A lone glutamate interrupts a run of hydrophobic residues on a helix near the C-terminus of AriR, a two-component-system connector protein from Escherichia. That helix and its surroundings formed the target site for a series of nanobody (VHH) variants.

Target sequence: MSMQSQGMNFEMNLYAYLNKYDSRLSEEKLAIDKAVRDLYLYNEHVDNKSIILKLLSFLSSADDIVEKDIIRNALEVVLIFTLDDI

Starting nanobody: QVQLVESGGGVVQPGRSLRLSCAASGFTSSNYAMGWYRQAPGKQRELVASINSSGSLTNYADSVKGRFTISRDNSKNTMYLQMNSLKPEDTAVYYCAKIDIDDDILLYLYWGQGTQVTVSS

Backbone model:
Amino acid sequence: MSMQSQGMNFEMNLYAYLNKYDSRLSEEKLAIDKAVRDLYLYNEHVDNKSIILKLLSFLSSADDIVEKDIIRNALEVVLIFTLDDI
Amino acid sequence: QVQLVESGGGVVQPGRSLRLSCAASGFTSSNYAMGWYRQAPGKQRELVASINSSGSLTNYADSVKGRFTISRDNSKNTMYLQMNSLKPEDTAVYYCAKIDIDDDILLYLYWGQGTQVTVSS
């Protein structure tokens, strides 16, 4: 079991940030949870880029305007948290 | 023709303050995130602070937390970085960045030209 992968550190830090704002970001956290769960289910690496790509995929396939808004807000959370190249 | 123009840089003594501004012009949406990055000589560019489109969520690099404050005024399409208790290690070119999210396909990333901040005795 890899304990110190780059994806593991980003995920831990992202969720620490999300938990600080839990009451304001509950729907956005659920969208991010879904993206991360999907990556794990398909044995994909979890990092800022893979989460962003997954969320963009969810945005592209969503038809509901409220769902799209939540996914856009979730993307903004990941983007403002990202310390690396965008 | 989006343009980002930084201002407010300069040479200051340690412990002093500066306020950077980033004015966005051209065709811009109201839904965009922004950030401040910096690059010191011989170092990689690093994120300093970022802010979401509404201004309600912020993030800071550990090295500036408690000293720097990011804010924005959406009526002026302007982002600010209040830099207090400046240290020599804050010396860098500071860049404004704007991130637009396309509904279906792409992130658009725009950069300013940079403004120099020098902290020396």
């Amino acid at each position: 079991m890899s304990m110190q992968s780059q994806g593991m550190n980003f995920e831990m830090n992202l969720y620490a940030y999300l938990n600080k704002y839990d009451s304001r970001l509950s729907e956005e956290k659920l969208a991010i949870d879904k993206a991360v769960r999907d990556l794990y289910l398909y044995n994909e690496h979890v990092d800022n880029k893979s989460i962003i790509l997954k969320l963009l995929s969810f945005l592209s396939s969503a038809d509901d305007i409220v769902e799209k808004d939540i996914i856009r807000n979730a993307l903004e959370v990941v983007l403002i948290f990202t310390l690396d190249d965008i | 023709q989006v343009q980002l123009v930084e201002s407010g840089g300069g040479v200051v003594q340690p412990g002093r303050s500066l306020r950077l501004s980033c004015a966005a012009s051209g065709f811009t949406s109201s839904n965009y995130a922004m950030g401040w990055y910096r690059q010191a000589p011989g170092k990689q560019r690093e994120l300093v602070a970022s802010i979401n489109s509404s201004g309600s969520l912020t993030n800071y690099a550990d090295s500036v937390k408690g000293r720097f404050t990011i804010s924005r005024d959406n009526s002026k399409n302007t982002m600010y970085l209040q830099m207090n208790s400046l240290k020599p290690e804050d010396t860098a070119v500071y860049y404004c960045a704007k991130i637009d999210i396309d509904d279906d396909i792409l992130l658009y990333l725009y950069w300013g030209q940079g403004t120099q901040v020098t902290v020396s005795s």

All structures were predicted, and every shift in binding was computed from them rather than measured. Residues are numbered sequentially along each chain, not by an antibody scheme. Each step was compared with its parent, the best design up to that point.

## Step 1: L57F

The change L57F, in the nanobody's CDR2, was predicted to impair binding. Neither this variant nor the starting design could be placed reliably on AriR, so no contact explained the result. Leucine stayed.

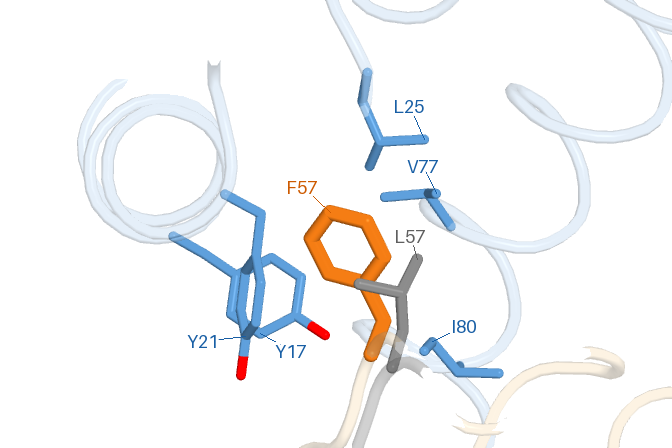
L57F near target Y17, Y21 and L25, with the old side chain in gray, the new one in orange and target residues in blue. Throughout, dashed lines are the polar contacts of just the one model drawn; a bond that most other predictions lack is treated as absent in the text.

## Step 2: T58F

Next door, T58F left predicted binding about the same. The parent had no dependable pose for comparison, and the new ring only grazed target Y17 and I80, probably burying too little surface to matter. The change was dropped.

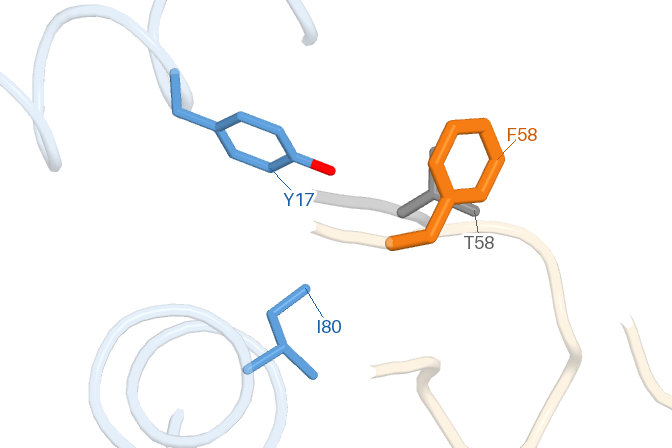
T58F beside target Y17 and I80.

## Step 3: I99W+I105N+L107F

The calculation favored I99W+I105N+L107F, all in CDR3, and this variant became the parent. A defined pose emerged, with binder W99 against target L79, D85 and I86, binder N105 against target L59, and binder F107 against target L56, L79 and I86. The rings covered hydrophobic surface, but no single change could be credited.

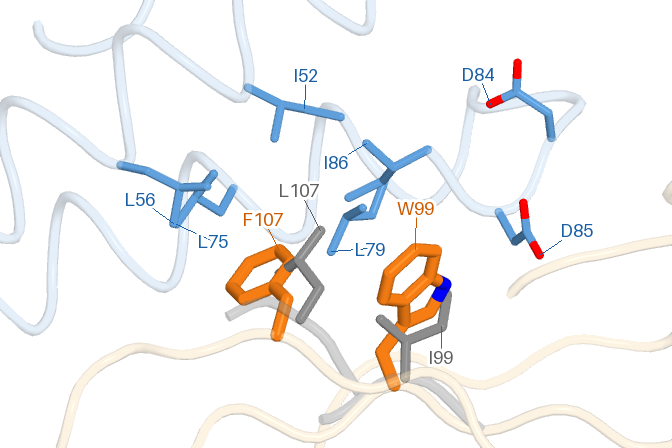
I99W and L107F among target L56, L79, D85 and I86.

## Step 4: A33L+W99V+N105D

Predicted binding was far weaker with A33L+W99V+N105D, which was discarded. In the parent, the backbone of CDR1 residue A33 hydrogen-bonded to target E76, while binder W99 and N105 supplied packing. The variant had no reliable pose. Crowding at 33, lost bulk at 99 or the new charge at 105 could each have contributed.

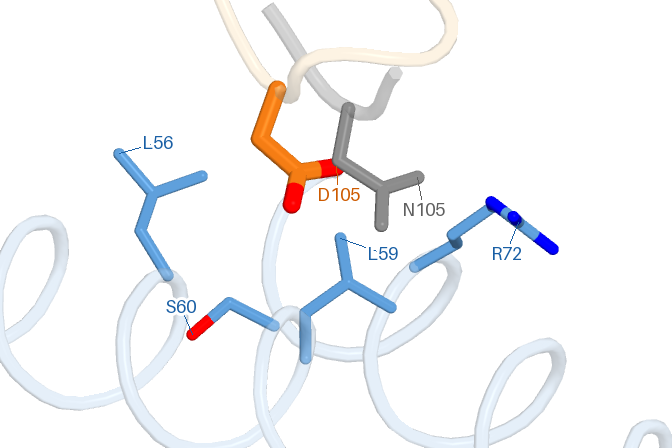
N105D with target L56, L59, S60 and R72.

## Step 5: N59V

N59V, in CDR2, was disfavored by the calculation and not kept. The asparagine lay against target I80 and F81 and hydrogen-bonded to the I80 backbone. Valine preserved the packing, but its side chain cannot form that bond, a likely reason for the decline. Binder L109 also lost contact with target D85.

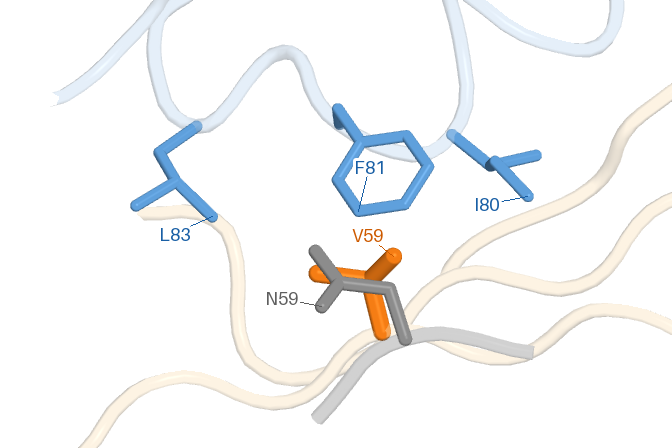
N59V next to target I80, F81 and L83.

## Step 6: A33R

On its own, A33R was predicted to impair binding severely. Alanine had sat close enough to bond to target E76 through its backbone, whereas the arginine variant could not be placed with confidence. Although arginine can pair with glutamate, its long side chain probably had no room here. Alanine was retained.

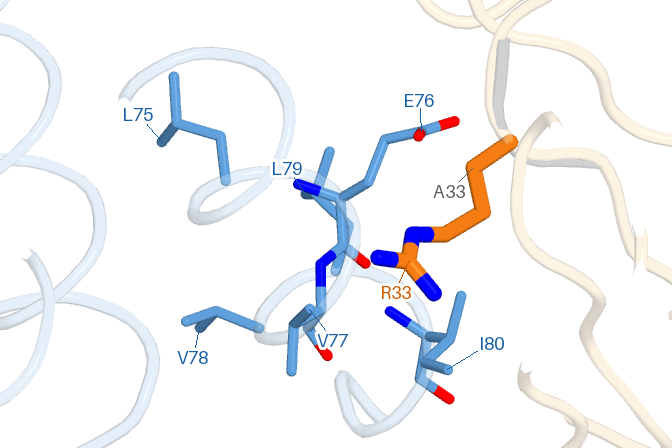
A33R laid onto the parent's pose, by target E76, L79 and I80.

## Step 7: S56F

The calculation was essentially indifferent to S56F in CDR2. Serine's hydrogen bond to target R24 gave way to ring packing against target Y21 and R24, and binder Y32 gained packing with target R72. The gains and the loss may have cancelled, and the parent stood.

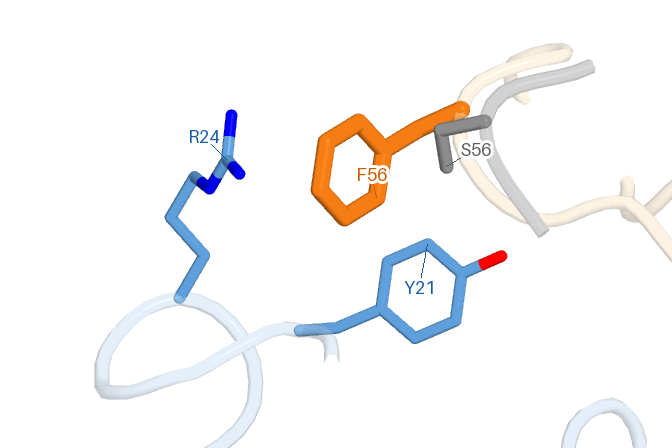
S56F alongside target Y21 and R24.

## Step 8: W99V+N105G

With W99V+N105G in CDR3, predicted binding was weaker. Binder V99 still reached target L79 and I86 but not D85, while glycine gave up target L59 and merely brushed L56. Binder I101 gained contact with target L56, but binder Y32 lost its hold on target R72 and L79, and binder L109 left target D85. Either smaller residue could have loosened the interface, and neither was kept.

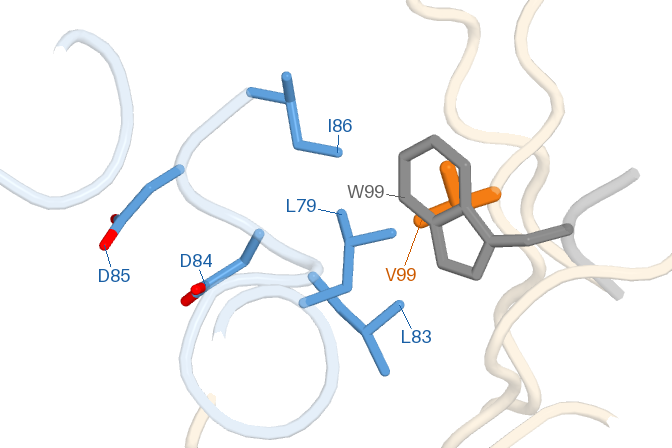
W99V facing target L79, D85 and I86.

## Step 9: F107W+L109N

The CDR3 pair F107W+L109N made little difference to predicted binding and was set aside. Tryptophan added target I52 to the phenylalanine's contacts, and binder Y32 gained a hydrogen bond to the target E76 backbone. However, binder N109 lost the leucine's packing with target D85 and only skimmed I86, possibly offsetting those gains.

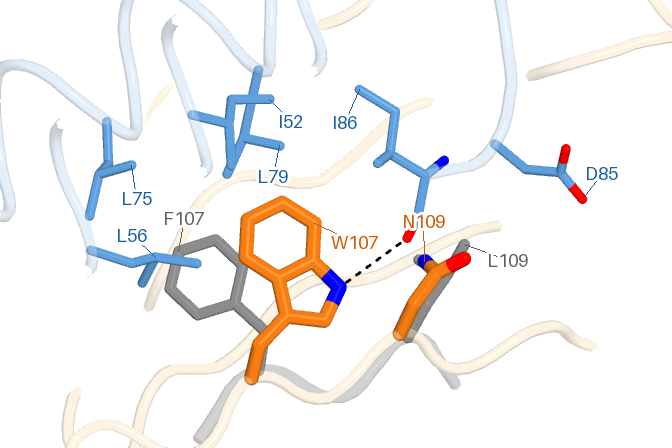
F107W and L109N with target I52, L56, L79, D85 and I86.

## Step 10: Y32M+F107L

Y32M+F107L was predicted to improve binding and was carried forward. In CDR1, tyrosine had bonded to the target R72 backbone and rested on E76 and L79; flexible methionine settled against target L75 and E76. The restored CDR3 leucine kept target L79 but not L56 or I86, and binder N105 gained a hydrogen bond to target S60. Slimmer side chains may have let the loops seat better, though neither change was tested alone.

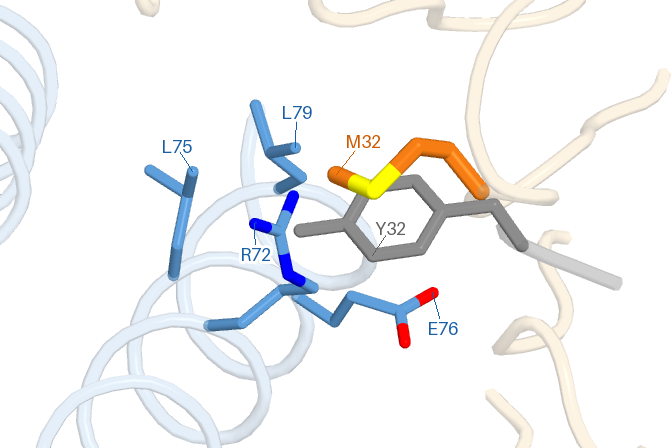
Y32M near target R72, L75, E76 and L79.

## Step 11: W99I

Predicted binding was stronger when W99I restored the starting CDR3 residue, giving a new parent. Isoleucine held the tryptophan's contacts with target L79 and I86 and added L83. Framework residue Y37 now packed against target L83 and hydrogen-bonded to the backbone of L83 and D84, although binder L47 and L57 lost target L83 and Y21, respectively. The more compact side chain apparently let the target's tail approach the framework.

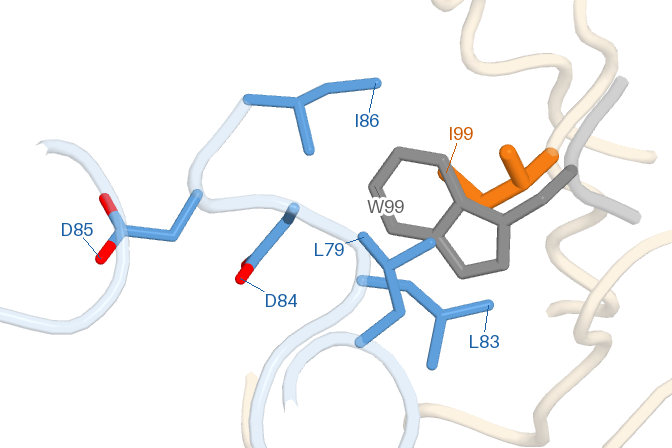
W99I beside target L79, L83, D84 and I86.

## Step 12: N52S

The calculation strongly disfavored N52S in CDR2, so asparagine stayed. It had packed against target E76, whereas the shorter serine hardly reached E76 or I80. Binder L57 regained target Y21, but binder Y37 lost its hydrogen bonds and packing with target D84. This suggested that a small local gap could shift the wider interface.

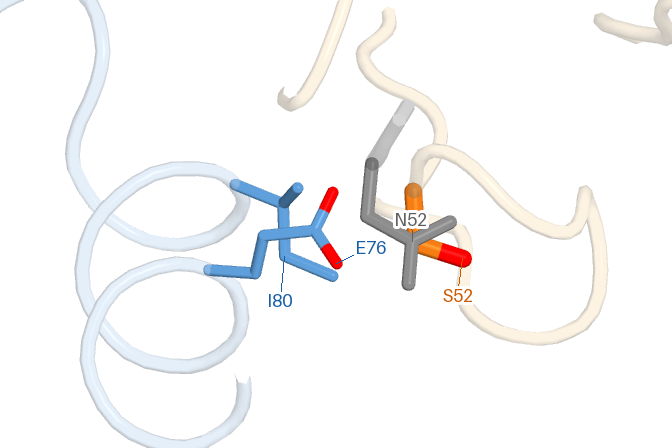
N52S opposite target E76 and I80.

## Step 13: L109H

L109H, in CDR3, was predicted to impair binding and was rejected. Leucine had lain across target L83, D84 and I86, while the more polar histidine made only glancing contact with L83 and I86. A salt bridge from binder R45 to target D84 also disappeared, as did packing between binder I99 and target I86. Histidine seemed a poorer fit for the tail.

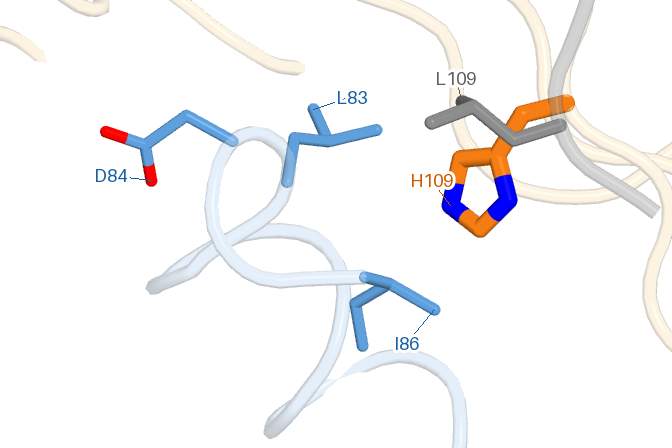
L109H by target L83, D84 and I86.

## Step 14: L106S

Also in CDR3, L106S was favored by the calculation and joined the parent. Neither residue touched the target consistently, and the other differences were losses: binder L57, I99 and L107 parted from target Y17, L79 and I86, respectively. The contacts did not explain the gain, though serine may suit an exposed loop position better than leucine.

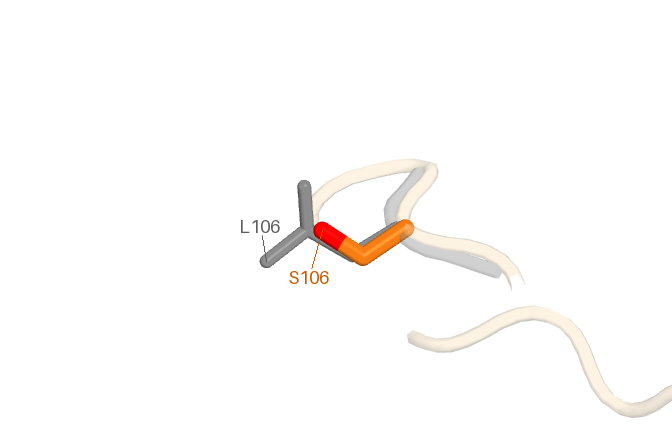
L106S, with no target residue close enough to be drawn.

## Step 15: A33V

Predicted binding was roughly unchanged by A33V, and alanine remained. Valine preserved the backbone hydrogen bond to target E76 and added packing against E76, L79, I80 and L83. This CDR1 position appeared to have room for a small branched side chain, but the extra contact brought no computed advantage.

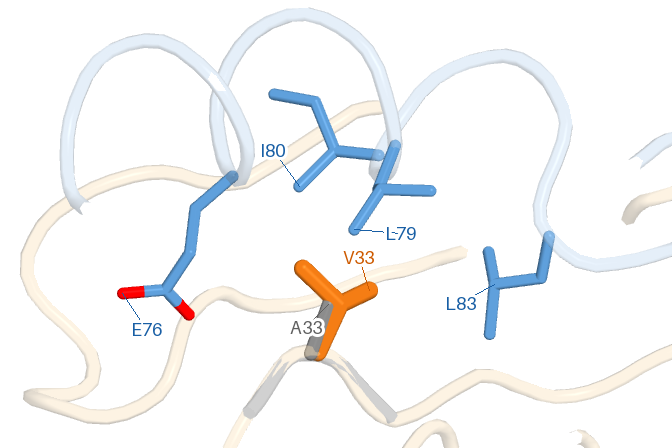
A33V amid target E76, L79, I80 and L83.

## Step 16: S50I+I99W

Together, S50I+I99W made predicted binding much weaker, and the parent was kept. In CDR2, isoleucine still touched target I80 but lost serine's hydrogen bond to its backbone. In CDR3, tryptophan met target L79 instead of L83 and I86. Binder Y37 lost its grip on target L83 and a hydrogen bond to D84, and new packing by binder L47, N52 and N59 did not compensate. Step 11 pointed to tryptophan as part of the cost; the share of S50I remained unknown.

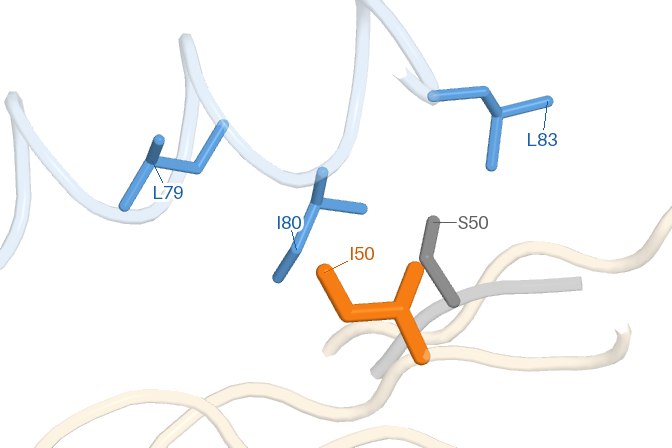
S50I next to target L79, I80 and L83.

## The resulting design

The best design came from step 14. It differed from the start by Y32M+I105N+L106S, with far stronger predicted binding and a confidently modelled interface.

Final nanobody: QVQLVESGGGVVQPGRSLRLSCAASGFTSSNMAMGWYRQAPGKQRELVASINSSGSLTNYADSVKGRFTISRDNSKNTMYLQMNSLKPEDTAVYYCAKIDIDDDNSLYLYWGQGTQVTVSS

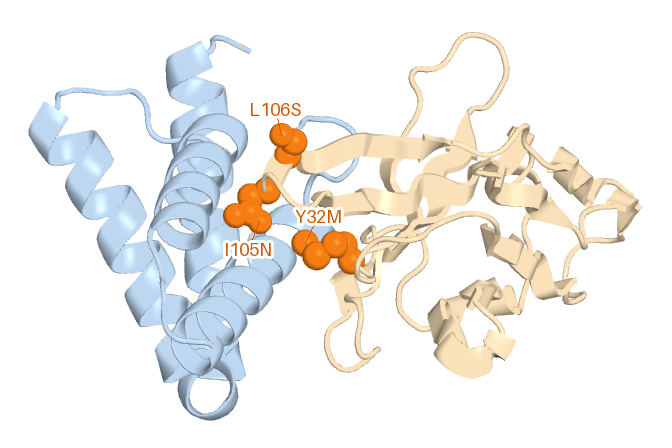
The whole final complex, with AriR in pale blue, the nanobody in pale orange and side chains that differ from the start as orange spheres.

## What the predictions favored

Around target E76, the predictions favored a close fit: a small side chain at binder position 33, asparagine at 52, and hydrogen bonds from S53, with M32 packing alongside. Further along that helix, binder S50 and N59 hydrogen-bonded to the backbone of target I80, showing how polar side chains can suit a hydrophobic patch.

At the target's tail, the preferred arrangement had medium-sized aliphatic residues, binder I99 and L109, against target L83 and I86, with binder Y37 bonding to target L83 and D84. Binder L107 covered target L56 and L79, and binder N105 met target L59 and S60. At binder position 106, away from the target, serine was favored over leucine.

The binder changes to avoid, by these predictions, were arginine at 33, serine at 52, valine at 59, tryptophan in place of isoleucine at 99, histidine at 109 and, at least in the starting design, phenylalanine at 57. Leucine at 33, isoleucine at 50, valine at 99 and aspartate or glycine at 105 were also suspect, but were disfavored only in combination with other changes.